The target is the aldehyde-activating protein from Hyphomicrobiales.

Target sequence: MTGRVTGRCHCGEVQVSVISAPAEVTECHCSICRRYAPLWAYYQTGDVQLSGPTDIYRWGRQHIDFHRCHQCGCVMAWMPRGDYPECGINARMLDGFDLRAITLIVEEDSSV

Starting minibinder sequence: YQAYYDALDRMTPDERIDFVLEHVRAAAQSPLRRNRARRAAFAYLFTVGLDDLERLNERYDGQAGTYAPEGRALMDALVKPLLRARQ

Folding the sequences together gives this model.
Amino acid sequence: MTGRVTGRCHCGEVQVSVISAPAEVTECHCSICRRYAPLWAYYQTGDVQLSGPTDIYRWGRQHIDFHRCHQCGCVMAWMPRGDYPECGINARMLDGFDLRAITLIVEEDSSV
Amino acid sequence: YQAYYDALDRMTPDERIDFVLEHVRAAAQSPLRRNRARRAAFAYLFTVGLDDLERLNERYDGQAGTYAPEGRALMDALVKPLLRARQ
């Protein structure tokens, strides 16, 4: 498909496909993301595909599933529980473009 | 995110709509403000549920021409799909 970008965890057991390369990525510094160190690219949930065996982490009000590879632990995505229409893909897992050329948005942590 | 939920829990339905739309309006000020609006919308949608979504959308639509492209894009991405799915 023209424009689609794919990626994977380090061990290859989990794959991800997104409709297009991200134009920007967000470095979130909330308590969880500070430790996971992802670079979030936001997509409509229908525009991404995540496949392979993942473990899920939930915290707080538990509205978000953080998916990580069951084998190697790479943090692949956050997916909303319920009908919320966006998700986040860890752009560090995507291939085929220069991540350093992508606009970086740095967010400050608003909670500990 | 926790502070957003705590604040929203103390608000009336109309105050929650104002809160979200104020953040949406500010989205054009910077990428940081746009991401804050995304977070506010996220917290609102999980706090209120979908019962007030039509009221939020109606108030927005009545003022849509006053929002910058960034705010309109957020509403198109976050609210409009949920309205379609629920109808």

All structures and binding outcomes here are computed, and none has been measured.

## Variant 1: F42L

The binder's Phe42, on helix 3, lies against the target's His63, Ile64, Trp78 and Tyr84. Introducing F42L is predicted to leave binding about where it was, and the starting design remains the parent sequence.

Leucine only grazes the target's Trp78 and Glu86, but its neighbours adjust. Among other shifts, binder Phe46 reaches target Ile64, and binder Leu45 gains a backbone hydrogen bond with target Tyr84, while helix 5 loses some packing. The gains may offset the missing ring.

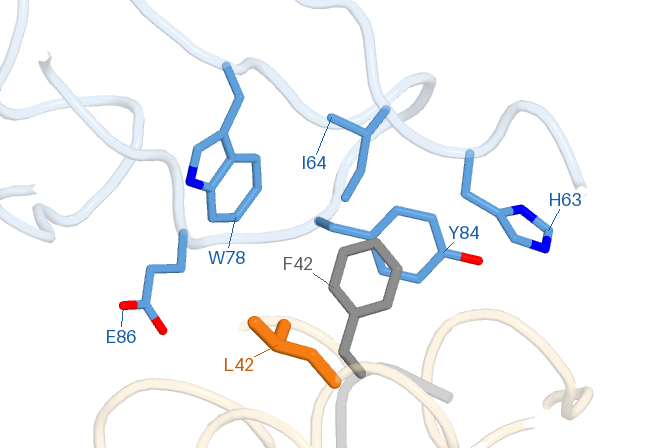
F42L, with the old side chain in gray, the new one in orange, and the target's His63, Ile64, Trp78, Tyr84 and Glu86 in blue. In every panel, a dashed line is a polar contact in that particular model; the text goes by what most predictions agree on, which may be fewer bonds.

## Variant 2: F42Y

F42Y keeps the ring that meets the target's His63, Ile64, Trp78 and Tyr84 and adds a hydroxyl at its tip. Relative to the parent sequence, this makes a poorer binder in the prediction, so Phe42 stays.

The variant has no reliably modelled position on the target. My guess is that this largely nonpolar patch offers the hydroxyl too little room or no good hydrogen-bonding partner.

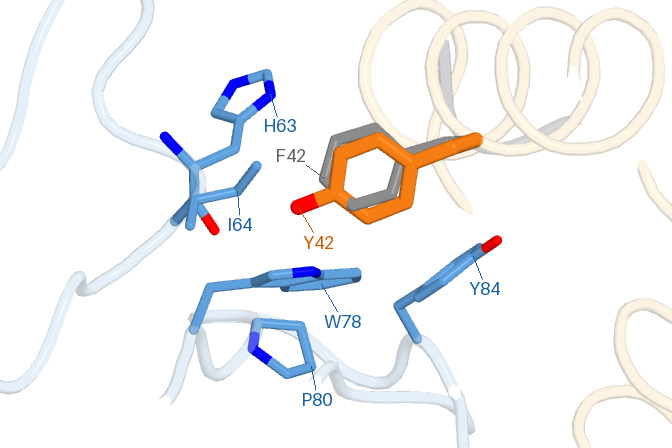
F42Y among the target's His63, Ile64, Trp78, Pro80 and Tyr84.

## Variant 3: F46Y

A turn further along helix 3, F46Y adds the same hydroxyl to a ring that rests on the target's His63, Arg81 and Tyr84. Predicted binding after the mutation is essentially unchanged, and the parent sequence keeps Phe46.

Tyrosine preserves that packing and hydrogen-bonds to the backbone of target Arg81. There appears to be room for a hydroxyl here, though the new bond may only repay the cost of taking it out of water.

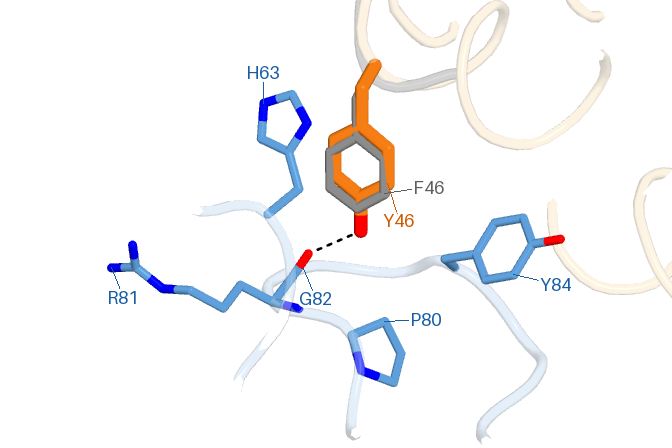
F46Y beside the target's His63, Arg81 and Tyr84.

## Variant 4: P81V

P81V replaces the binder's Pro81, on helix 5, which sits against the target's Pro85. Introducing valine is expected to lower binding, and the mutation is dropped.

The modelled complex is too uncertain to read contacts from. Proline is compact and constrains the backbone, so replacing it could disturb either the close fit or the local shape of the helix.

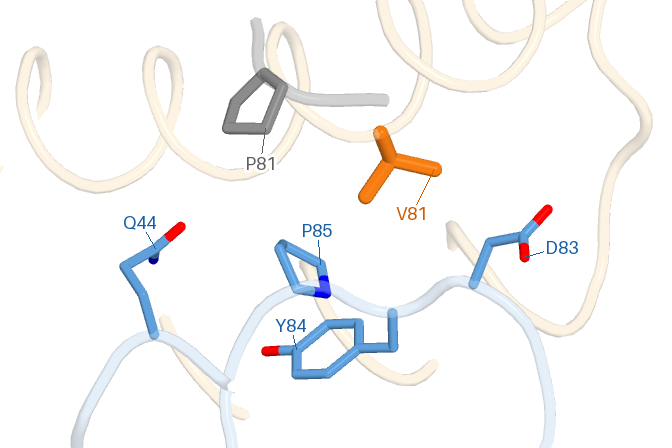
P81V laid onto the parent's pose, near the target's Gln44, Asp83, Tyr84 and Pro85.

## Variant 5: L82Q

The binder's Leu82 touches the target's Asp83 and Pro85, and L82Q makes this helix 5 position polar. The variant is predicted to bind about as well as the parent sequence, which stays as it is.

Glutamine retains the packing and adds a hydrogen bond to the backbone of target Asp83, while the backbone hydrogen bond between binder Ala77 and target Gln44 disappears. The position does not seem to require a strictly hydrophobic side chain.

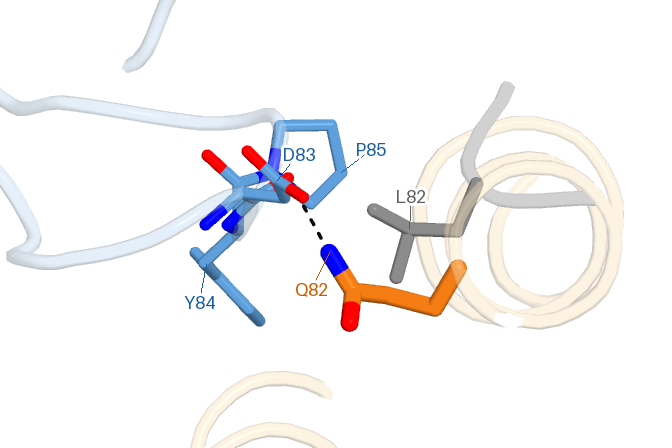
L82Q next to the target's Asp83, Tyr84 and Pro85.

## Variant 6: R34A

R34A trims to a methyl group the helix 3 arginine that forms a salt bridge with the target's Glu24. Computed binding is reduced, so Arg34 is retained.

No dependable pose emerges, but alanine cannot make that salt bridge. The simplest inference is that the charge pair helps hold this end of the helix on the target.

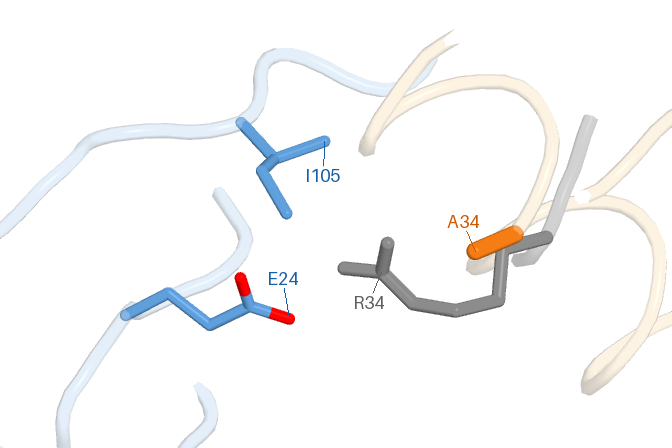
R34A with the target's Glu24 and Ile105.

## Variant 7: P81F

P81F puts a large aromatic side chain where the binder's Pro81 meets the target's Pro85. Introducing it is predicted to weaken binding, and the parent sequence keeps its proline.

As with valine, the binder cannot be placed with confidence. Since both a modest and a bulky hydrophobic residue fall short, I suspect that proline's particular shape or backbone geometry is what counts.

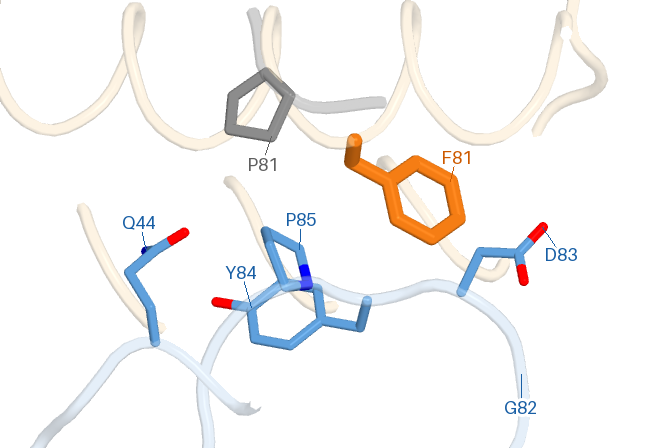
P81F superimposed on the parent's pose, with the target's Gln44 and Gly82 through Pro85.

## Variant 8: L32E

Near the start of helix 3, L32E puts an acid in place of a leucine that leans on the target's Glu107. Relative to the parent sequence, the result is an equivalent binder by prediction, and it is not carried forward.

The glutamate leaves target Glu107 and just brushes the neighbouring Ile105 and Val106. It may escape the like charge by facing solvent, and the leucine's packing probably contributes little.

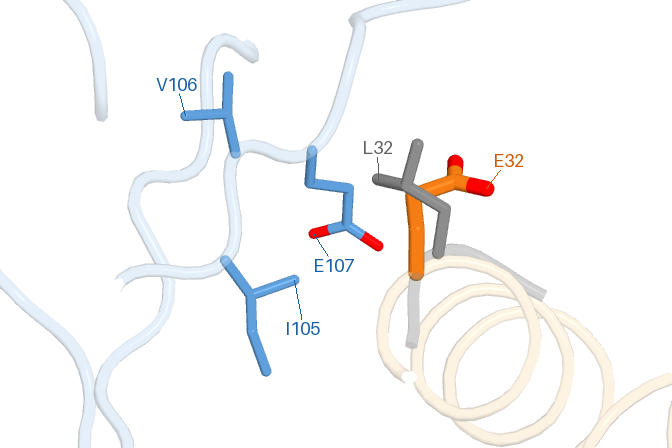
L32E alongside the target's Ile105, Val106 and Glu107.

## Variant 9: R39H

The binder's Arg39, on helix 3, forms a salt bridge with the target's Glu107, and R39H exchanges it for a shorter, usually neutral side chain. Predicted binding is greatly improved, and this variant becomes the parent sequence.

Histidine both hydrogen-bonds to Glu107 and packs against it. New packing also appears between binder Arg38 and target Glu86, binder Leu82 and target Tyr84, and binder Arg86 and target Asp83. A compact ring may satisfy the glutamate while letting helices 3 and 5 settle closer, which could be worth more than a salt bridge on a long, flexible arm.

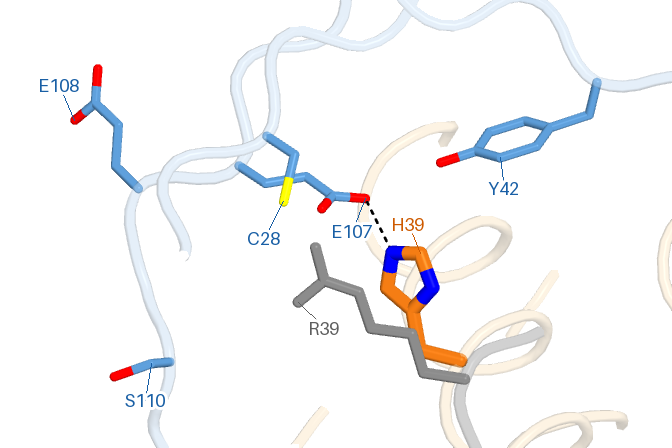
R39H near the target's Cys28, Tyr42, Glu107, Glu108 and Ser110.

## Variant 10: F42I

With His39 now in the binder, F42I replaces the ring lying against the target's His63, Ile64, Trp78 and Tyr84. Introducing isoleucine is predicted to lower binding sharply, so Phe42 stays.

There is no trustworthy pose to inspect. Leucine is tolerated here, so loss of aromaticity alone is an unlikely explanation. Isoleucine branches next to the backbone, which may suit both the helix and the patch less well, although the two mutations are made in different parent sequences.

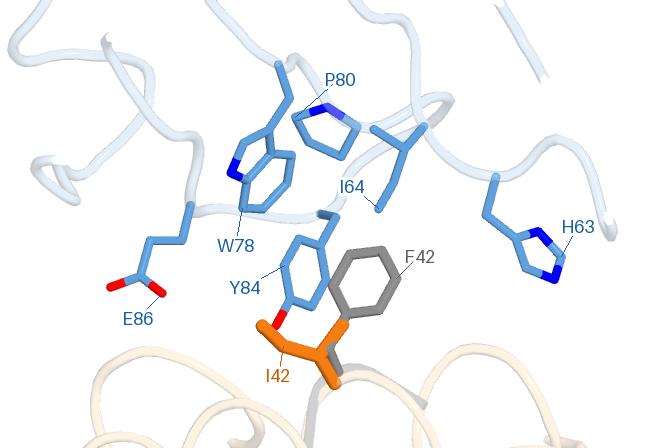
F42I amid the target's His63, Ile64, Trp78 and Tyr84.

## Variant 11: L45H

L45H places a polar ring on helix 3 where leucine contacts the target's Tyr84. Compared with the parent sequence, it makes a much poorer binder in the calculation and is set aside.

The binder's placement becomes uncertain, so the new contacts are unknown. Leucine probably gives the tyrosine a nonpolar surface to rest on, whereas histidine could bury nitrogens that lack partners.

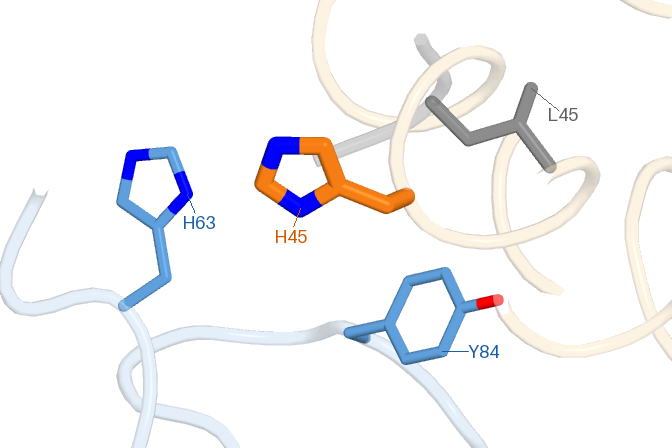
L45H overlaid on the parent's pose, beside the target's His63 and Tyr84.

## Variant 12: N35R

The binder's Asn35 hydrogen-bonds to the target's Thr26 and Glu107 and also packs against the latter; N35R lengthens this side chain and gives it a positive charge. Modelled binding is greatly reduced, and Asn35 is kept.

An arginine near a glutamate looks attractive, yet no convincing complex results. Asparagine likely has the length to bridge those target residues, while arginine would overshoot or crowd them.

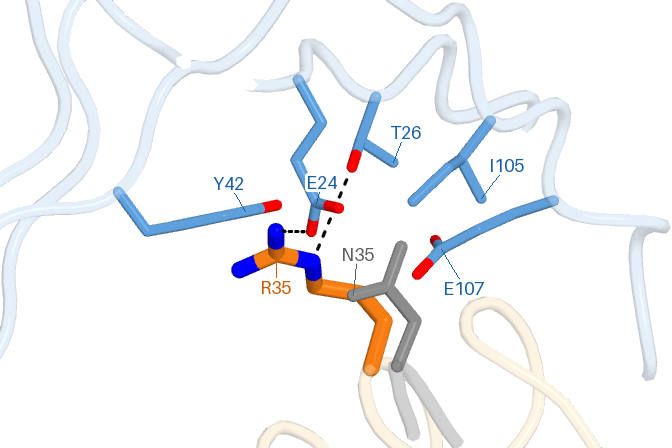
N35R with the target's Glu24, Thr26, Tyr42, Ile105 and Glu107.

## Variant 13: L82W

In the current parent sequence, Leu82 contacts the target's Asp83, Tyr84 and Pro85. Introducing L82W is expected to weaken binding substantially, and the leucine remains.

Tryptophan still meets target Asp83 and Tyr84 but loses Pro85, and binder Arg86 no longer packs against Asp83. These changes are modest for so large an effect, but the bulky indole may keep helix 5 from seating well on this loop.

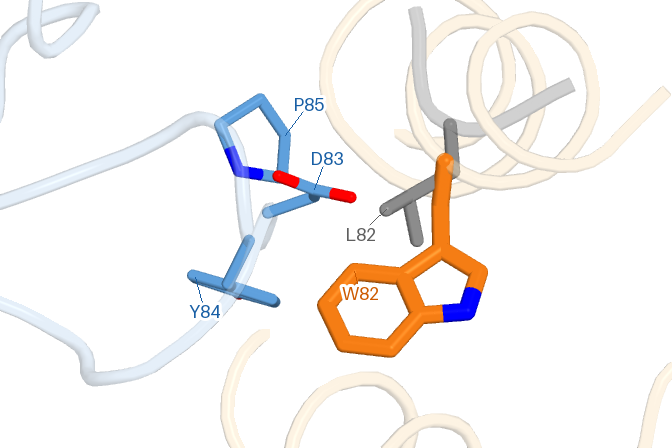
L82W against the target's Asp83, Tyr84 and Pro85.

## Variant 14: Y1M

Y1M changes the binder's first residue, which lies in a loop and makes no persistent contact with the target. Relative to the parent sequence, it gives a better predicted binder, so the new parent carries both Y1M and R39H.

Methionine makes no lasting contact either, and the interface contacts do not explain the gain.

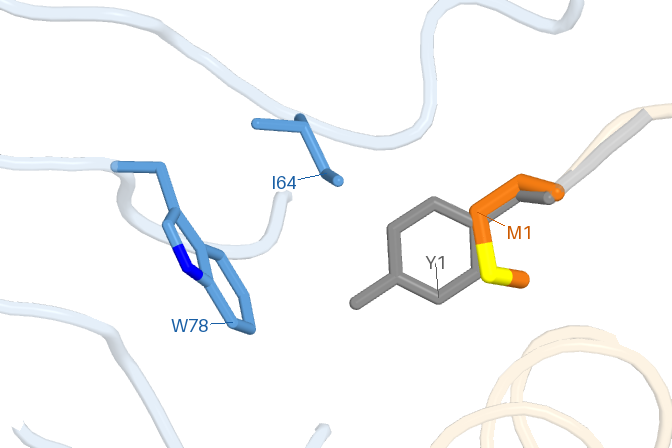
Y1M shown with the target's Ile64 and Trp78.

## Variant 15: L82V

L82V shortens the helix 5 side chain that touches the target's Asp83, Tyr84 and Pro85. Predicted binding is about the same afterwards, and the parent sequence retains Leu82.

Valine reaches only Asp83. Elsewhere, binder Leu32 picks up target Ile105 and binder Arg36 hydrogen-bonds to target Ser111, while binder Arg38 loses its packing on target Glu86 and binder Ala77 its bond to target Gln44. Taken with glutamine and tryptophan, this suggests that position 82 forgives lost packing more readily than added bulk.

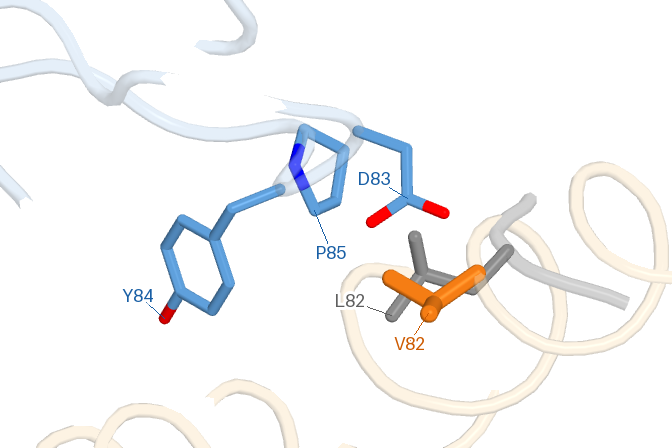
L82V near the target's Asp83, Tyr84 and Pro85.

## Variant 16: D9H

On helix 1, D9H replaces an aspartate that forms a salt bridge with the target's Arg61. Introducing histidine is predicted to lower binding by a wide margin, so Asp9 stays.

Histidine finds no stable partner, and packing is also lost between binder Arg38 and target Glu86, binder Phe46 and target Arg81, and binder Arg86 and target Asp83. The salt bridge may therefore help to orient the whole binder.

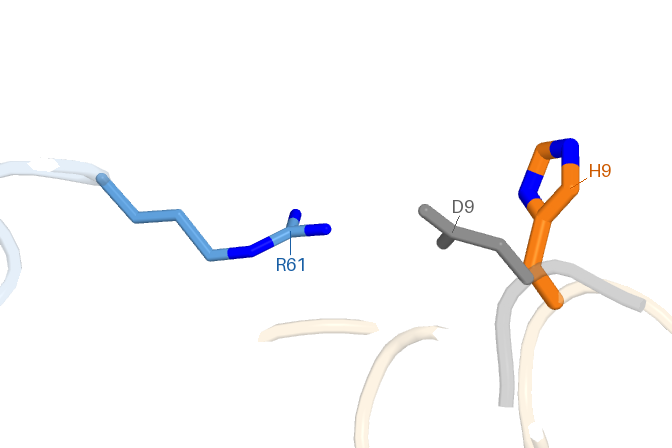
D9H with the target's Arg61.

## The final design and what the target wants

The best design of the series is variant 14, which carries Y1M and R39H and is predicted to bind far better than the start.

Final sequence: MQAYYDALDRMTPDERIDFVLEHVRAAAQSPLRRNRARHAAFAYLFTVGLDDLERLNERYDGQAGTYAPEGRALMDALVKPLLRARQ

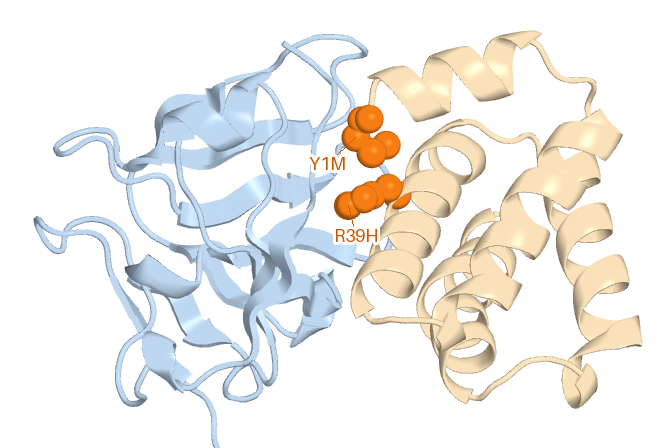
The whole final complex, with the target in pale blue, the binder in pale orange, and the side chains changed by Y1M and R39H as orange spheres.

The predictions favor an interface built around binder helix 3. Its polar stretch faces the target's strands and does best with compact hydrogen-bonding side chains near target Glu107: the binder's His39, and its Asn35, which also reaches target Thr26. Arginine fares far worse at either position. Further along, the helix presents nonpolar side chains, with binder Phe42, Leu45 and Phe46 gathered around target Tyr84. Leucine at 42 and tyrosine at 46 are tolerated in the starting sequence, but the predictions argue against tyrosine or isoleucine at 42 and histidine at 45.

Around this core, the predictions favor keeping binder Asp9 paired with target Arg61 and binder Arg34 with target Glu24. The final model also has salt bridges from binder Arg38 to target Glu86 and from binder Arg86 to target Asp83, though no variant tests them. Binder position 32 accepts leucine or glutamate, and methionine is preferred to tyrosine at position 1 for no evident structural reason.

Against the target's loop from Asp83 to Pro85, the predictions favor proline at binder position 81 over valine or phenylalanine. At position 82 they favor a side chain of modest size, such as leucine, glutamine or valine, and disfavor the bulk of tryptophan.